Editing a nanobody against a bacterial fructose PTS component

The target is the fructose-specific EIIABC component of a bacterial phosphotransferase system (PTS), which couples sugar uptake to phosphorylation. The sequence used here may be a single domain of it.

Target sequence: MKISEILLEKCVVADIKGKTKREIITELVEALEKARLIEDVEAVVNVVMEREKLGSTGIGNGVAVPHGKLKNISNIICALGRSPNGVDFDAVDRGPVHIFFLVLAPEDSASLHLKILSRITKILRDQSLRKKVIKLSNTHDIYTSILEEDEKI

Starting nanobody: QVQLVESGGGLVQAGGSLTLSCVASGRIDSTYAMGWFRQAPGKEREFVAAIAWSDGTTNYADSVKGRFTISRDDAKNTVYLQMNSLKPEETAVYYCAAGADLGGTYLPTDYLYWGQGTQVTVSS

Predicted structure:
């Protein structure tokens, strides 16, 4: 499954304003609601926050992959966020997080959910891509950079 | 489908050593990690150690750092856990698992494939 199948450009938030985990996750979920991919922002934020409390999804090197399972969706949906200056997301390396890749999956899709998370992590392991995304000036360039890297793998 | 088979568990005295092995019988996605979890009676399953399949990066629970070593043999599709200076409270069923390489602390829900478990008993 390619990232272009699950990430819409309008679900890319180029300038995350939130300062807390809940605020950041809320911004990402609001982008999905604005795109009509989900209906209840607070309920979805709570699901993702419940997973986040079990263990940080700030995986290091400026990246977080917040995620959760939802009962009322039939396909995996994603949002991408970027904070140019980085924020404290309790990352495992104690560093700031600049790139947030939210993944929401149907409850009965555990295998596909994990494969998508692994694919995202592999793409974002590339230091040159991370540095590029942090510096880009607009949503379109961020989106196309992610899709271009996804094509290489 | 990946099947994971653990071996090497058993009874050991406190301060002793054991090596656990986990053989995978199918293709492991190169972006996955393989690792070890343990579950003592009445406790939640907890992370012990993991190794990234792509580059061999290792992660350990704080409670085992310096005493346990995870390693892999790509040719045999096998992961090893060398456990030294074992403590009685490390008595548990040890499970091999494979799944998403998310870095840092791994939750059991991040793993797709699980072995049947091998009992490790550390006697005082």
């Amino acid at each position: 499954m390619k990232i272009s199948e699950i990430l819409l450009e309008k679900c890319v938030v180029a300038d995350i304003k939130g300062k807390t985990k809940r605020e950041i996750i809320t911004e990402l979920v609001e982008a999905l609601e604005k795109a009509r991919l989900i209906e209840d922002v607070e309920a979805v934020v709570n699901v993702v926050m419940e997973r986040e409390k079990l263990g940080s999804t700030g995986i290091g090197n400026g990246v977080a992959v917040p995620h959760g399972k939802l009962k009322n969706i039939s396909n995996i949906i994603c949002a991408l966020g970027r904070s140019p200056n980085g924020v404290d997301f309790d990352a495992v390396d104690r560093g700031p997080v600049h790139i947030f890749f939210l993944v929401l999956a149907p409850e009965d899709s555990a295998s596909l959910h994990l494969k998508i998370l692994s694919r995202i992590t592999k793409i974002l392991r590339d230091q040159s891509l991370r540095k590029k995304v942090i510096k880009l000036s607009n949503t379109h360039d961020i989106y196309t950079s992610i899709l271009e890297e996804d094509e290489k793998i | 489908q990946v099947q994971l088979v653990e071996s090497g568990g058993g009874l050991v005295q406190a301060g002793g050593s054991l090596t656990l092995s986990c053989v995978a019988s199918g293709r492991i996605d190169s972006t996955y990690a393989m690792g070890w979890f343990r579950q003592a009676p009445g406790k939640e399953r907890e992370f012990v150690a993991a190794i990234a399949w792509s580059d061999g990066t290792t992660n350990y629970a704080d409670s085992v750092k310096g005493r346990f070593t995870i390693s892999r043999d790509d040719a045999k599709n096998t992961v090893y856990l060398q456990m030294n200076s074992l403590k009685p409270e490390e008595t548990a069923v040890y499970y091999c698992a494979a799944g998403a390489d998310l870095g840092g602390t791994y939750l059991p829900t991040d793993y797709l494939y699980w072995g049947q478990g091998t009992q490790v008993t550390v006697s005082s």

The site combines a helical stretch of the target, from A110 to R125, with R51 and L54 on another helix, the strand residues H67 to K69, and nearby loops. Numbering is sequential along each chain and follows no antibody scheme. All structures and binding effects here are model predictions, and experiments might show something different.

In the starting nanobody, T31 and Y32 of CDR1 lie against the target's S118. In CDR3, A100 and L112 meet target L114, L107 meets target L54, and D101 and D110 form salt bridges with target R125 and R51, respectively. Each variant is made from, and compared with, the parent sequence, meaning the best design up to that point.

How would you characterise the impact of L112→K on the bound state?

Prediction: The bound state is destabilised. The CDR3 leucine rests against the target's S111 and L114, whereas the lysine variant cannot be placed reliably. A positive charge may be a poor substitute for that nonpolar contact, and the parent sequence stays.

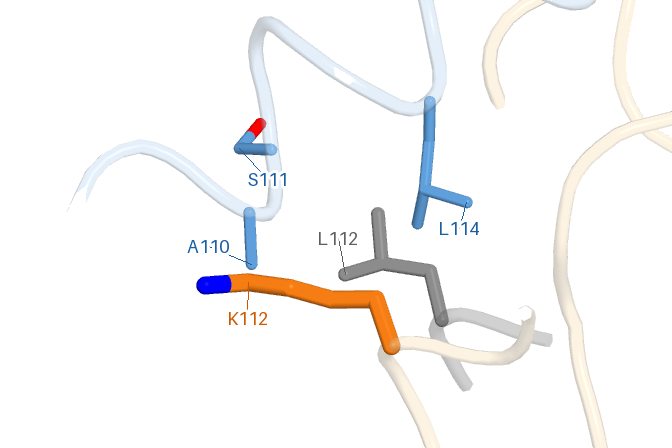
L112→K beside target A110, S111 and L114, with the old side chain gray, the new one orange and the target's residues blue. Only one of the repeated predictions is pictured each time, with dashes for its possible hydrogen bonds; some don't hold up in repeat predictions, and the text doesn't count them.

What is the effect of T31→S + M34→I + L112→D on the binder's affinity for the target?

Prediction: Modelled affinity increases. D112 forms a salt bridge with the target's K69, sits against its A110, H113 and L114, and hydrogen bonds to H113 and the L114 backbone. In CDR1, S31 keeps the contact with target S118 but loses K122, while position 34 has no lasting contact before or after.

The pose also shifts, bringing binder Y32 onto target L114, binder A100 onto target L117, and binder D110 into a hydrogen bond with target H67. The aspartate is a plausible contributor, but the edits arrive together and share the credit. All three enter the parent sequence.

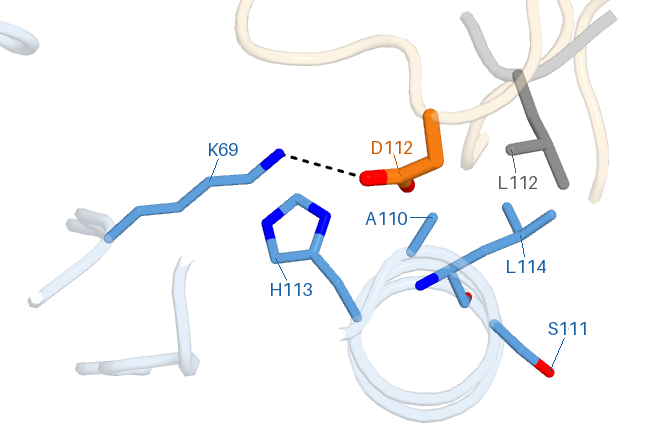
L112→D with target K69, A110, S111, H113 and L114.

Is binding better after L102→S, or not?

Prediction: It is expected to be far worse. L102 in CDR3 only grazes the target's I59, H67 and T121, yet the serine variant has no dependable bound arrangement. The leucine may fill space or support the loop in a way that a small polar residue cannot, and it is retained.

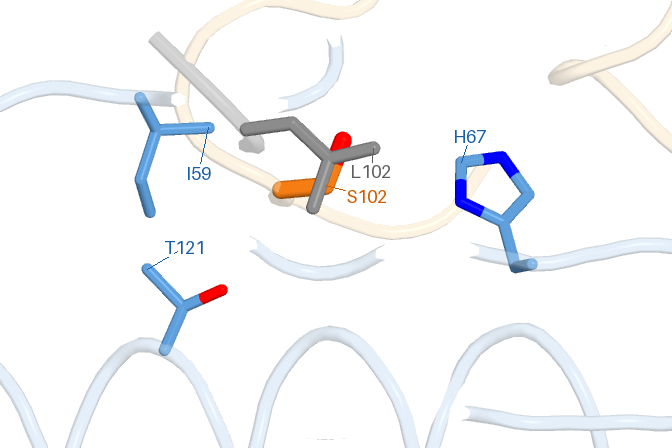
L102→S with target I59, H67 and T121.

Does binding survive G99→F intact?

Prediction: No, computed binding weakens. G99 in CDR3 lies just within reach of the target's L114, and with phenylalanine the binder's placement becomes uncertain. The ring may lack room, or the loop may need glycine's backbone freedom. Glycine stays.

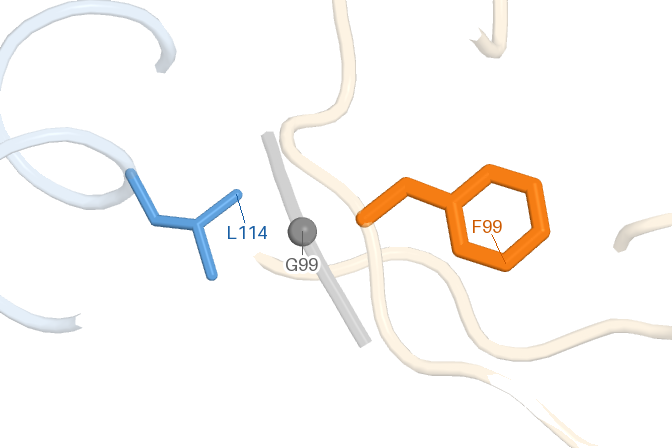
G99→F with target L114.

Should I expect D112→R to boost binding?

Prediction: No, expect a steep decline. Aspartate pairs with the target's K69 and hydrogen bonds to its H113 and L114, while arginine yields no trustworthy pose. Together with the earlier lysine, this suggests that a long, positive side chain is unwelcome near target K69. The edit is dropped.

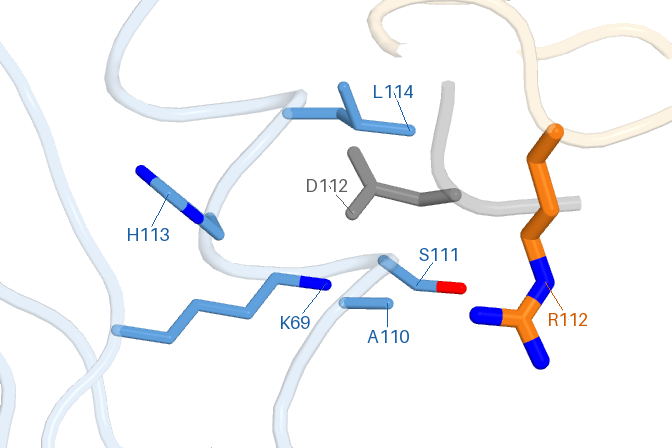
D112→R with target K69, A110, S111, H113 and L114.

Is binding gained or reduced with Y32→F?

Prediction: Neither; it is about unchanged in the model. The CDR1 ring still leans on the target's L114, although its contact with target S118 goes, as does the hydrogen bond from binder D112 to target H113. The tyrosine hydroxyl appears to add little overall. With no gain, the parent sequence keeps Y32.

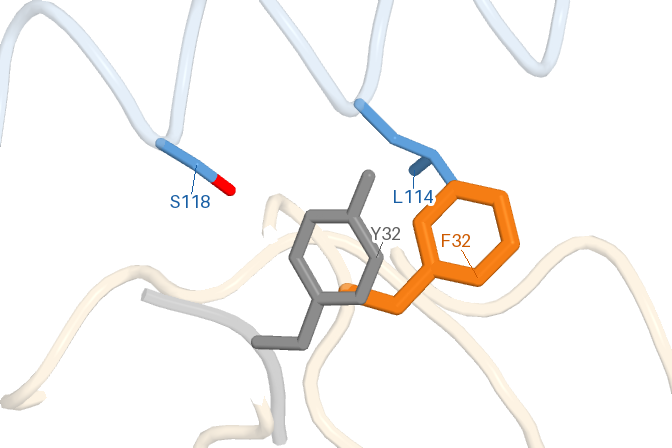
Y32→F with target L114 and S118.

How would you characterise the impact of Y111→F on the bound state?

Prediction: The bound state is stabilised. Neither residue at this CDR3 position makes a persistent contact with the target, so the contacts do not explain the gain. Removing the hydroxyl might help the loop settle. F111 is carried forward.

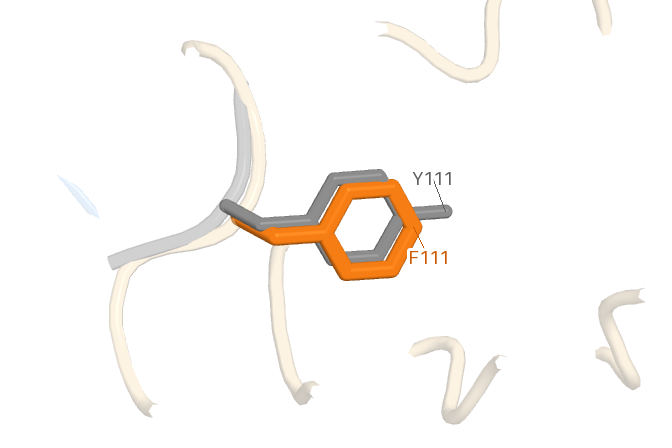
Y111→F, with no target residue near enough to be drawn.

What does D112→E do to the binder's affinity for the target?

Prediction: Modelled affinity decreases sharply. Glutamate still touches the target's A110 and L114, but loses the K69 salt bridge and aspartate's hydrogen bonds. Binder Y113 also lets go of target A110 and S111, and binder Y32 of target S118. New backbone hydrogen bonds from binder S31 and D101 to the target helix do not compensate. Since the charge is the same, the extra length probably spoils the fit. D112 stays.

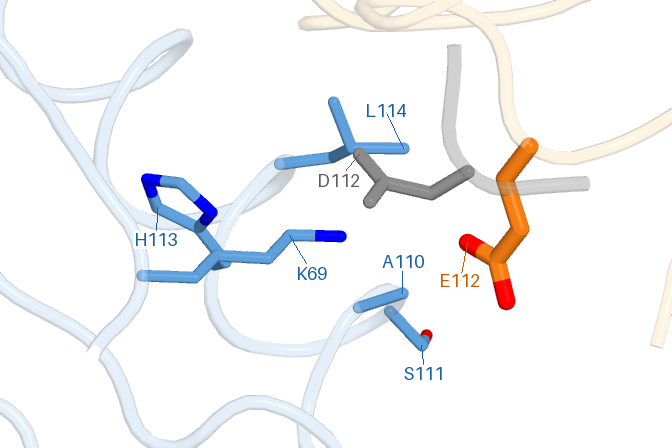
D112→E with target K69, A110, S111, H113 and L114.

Is binding better after Y32→R, or not?

Prediction: It is computed to be much worse. Tyrosine lies against the target's L114 and S118, whereas arginine merely brushes S111 and K115. Binder A100 moves from target L117 to L114, and binder D112 loses target K69 and A110. Given that phenylalanine is tolerated, the aromatic ring seems to be what position 32 needs. The edit is not kept.

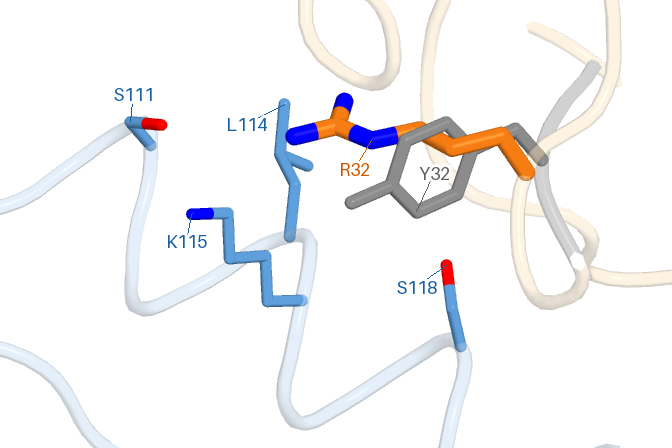
Y32→R with target S111, L114, K115 and S118.

Does binding survive Y113→W intact?

Prediction: No, it is expected to weaken greatly. This CDR3 tyrosine contacts the target's A110 and L114 and hydrogen bonds to the backbone of its S111. Tryptophan touches the same residues without that bond, while binder D112 loses its packing against target L114 and binder Y32 leaves target S118. The missing hydroxyl, the larger ring or both may be responsible. Y113 remains.

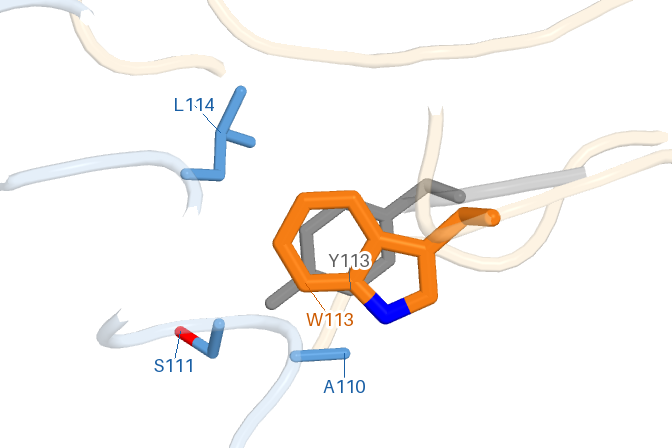
Y113→W with target A110, S111 and L114.

Should I expect D112→L to boost binding?

Prediction: No, expect a decline. The original leucine returns and nestles against the target's A110, S111 and L114, but its side chain offers no salt bridge or hydrogen bonds. Binder Y113 again loses its hold on target A110 and S111. This reversal isolates position 112 and supports a benefit from aspartate itself, which the parent sequence keeps.

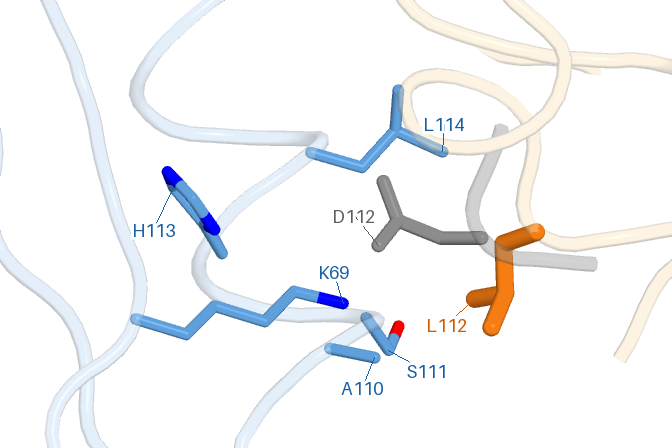
D112→L with target K69, A110, S111, H113 and L114.

Is binding gained or reduced with D29→L + L102→V + Y113→T?

Prediction: Reduced, and heavily so in the model. Beforehand, D29 in CDR1 skims the target's K122, L102 lightly meets target R51, I59, H67 and T121, and Y113 engages target A110, S111 and L114. Afterwards, no reliable complex emerges. A charge, some nonpolar bulk and an aromatic ring vanish together, so no single edit can be blamed. None is kept.

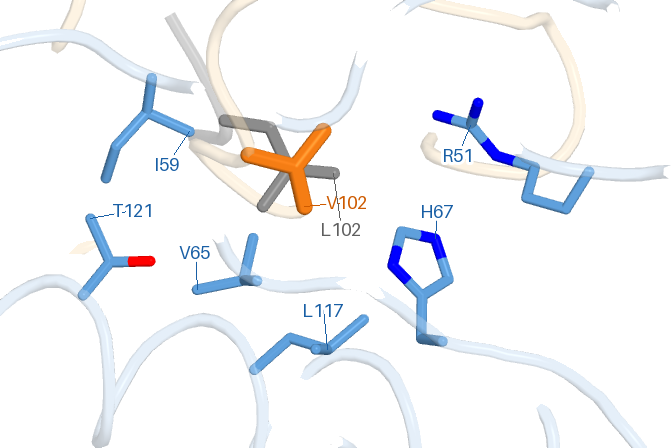
L102→V with target R51, I59, V65, H67, L117 and T121.

How would you characterise the impact of T109→Y on the bound state?

Prediction: The bound state is strongly stabilised. The CDR3 threonine hardly reaches the target's R51, K69 and H113. Tyrosine lies against target R51, L54 and K69, and forms hydrogen bonds with K69 that involve the backbone of each residue. Its broad ring probably suits the leucine and the long carbon stems of the arginine and lysine.

The gain comes even though binder L107 loses contact with target R51 and binder D112 loses its salt bridge to target K69, so that bridge appears dispensable here. Y109 joins the parent sequence.

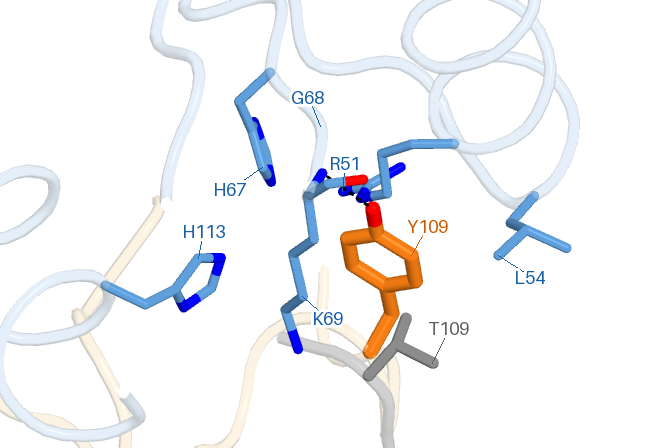
T109→Y with target R51, L54, H67, G68, K69 and H113.

How does L102→I affect the binder's affinity for the target?

Prediction: Computed affinity decreases. Leucine makes glancing contact with the target's R51, I59, H67 and T121, while isoleucine settles on T121 alone. The two are alike in size and hydrophobicity, which suggests that shape matters and that branching next to the backbone fits less well. L102 stays.

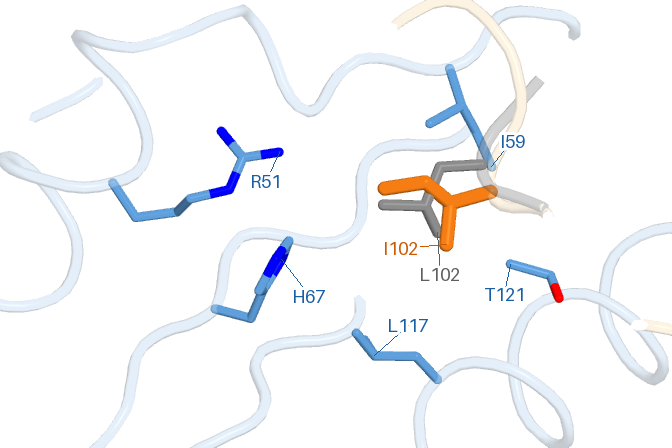
L102→I with target R51, I59, H67, L117 and T121.

Is binding better after L107→R, or not?

Prediction: It is expected to be far worse. Arginine preserves this CDR3 position's contact with the target's L54 and adds a hydrogen bond to its backbone. Binder D112 regains the salt bridge to target K69, while binder A100 loses target S118. These contacts do not readily explain so large a drop, though placing a charge against a nonpolar patch may be costly. Leucine is retained.

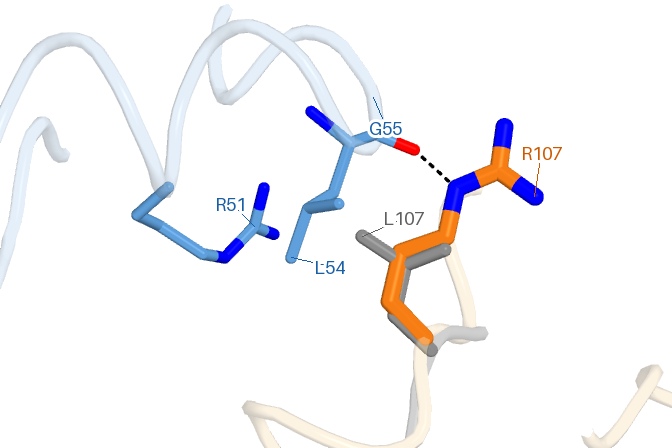
L107→R with target R51, L54 and G55.

The best design overall carries T31→S + M34→I + T109→Y + Y111→F + L112→D. It is predicted to bind far better than the starting nanobody, and its interface is modelled with confidence.

Final nanobody: QVQLVESGGGLVQAGGSLTLSCVASGRIDSSYAIGWFRQAPGKEREFVAAIAWSDGTTNYADSVKGRFTISRDDAKNTVYLQMNSLKPEETAVYYCAAGADLGGTYLPYDFDYWGQGTQVTVSS

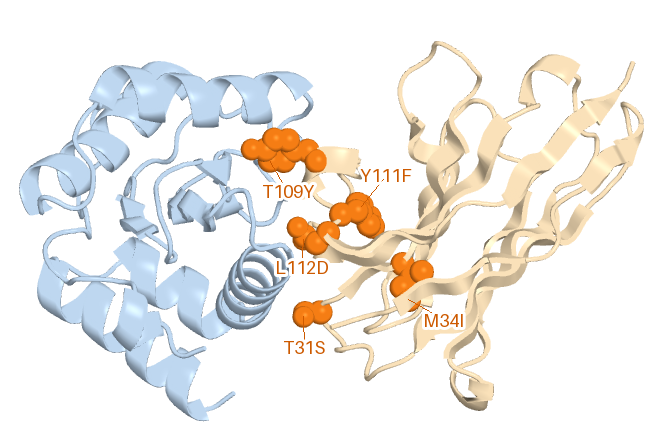
The whole final complex, with the target pale blue, the binder pale orange and the side chains that differ from the start as orange spheres.

The predictions favor an interface carried mainly by CDR3. They prefer tyrosine at binder position 109, against the target's R51, L54 and K69, and a short aspartate at 112, against target A110, H113 and L114. Along the same target helix they favor tyrosine at binder position 113 and either tyrosine or phenylalanine at 32. Leucine is preferred at binder positions 102 and 107, glycine at 99 and phenylalanine at 111, although of these only L107 makes firm contact.

The final model also has salt bridges from binder D29 to target K122 and from binder D110 to target R51, plus a hydrogen bond from binder T105 to the backbone of target S56, none of them tested alone. In the binder, the predictions argue against positive side chains at 32, 107 and 112, a bulky ring at 99 and serine at 102. They also disfavor the seemingly mild swaps to glutamate at 112, isoleucine at 102 and tryptophan at 113, which suggests that this site needs a match in shape as well as in chemistry.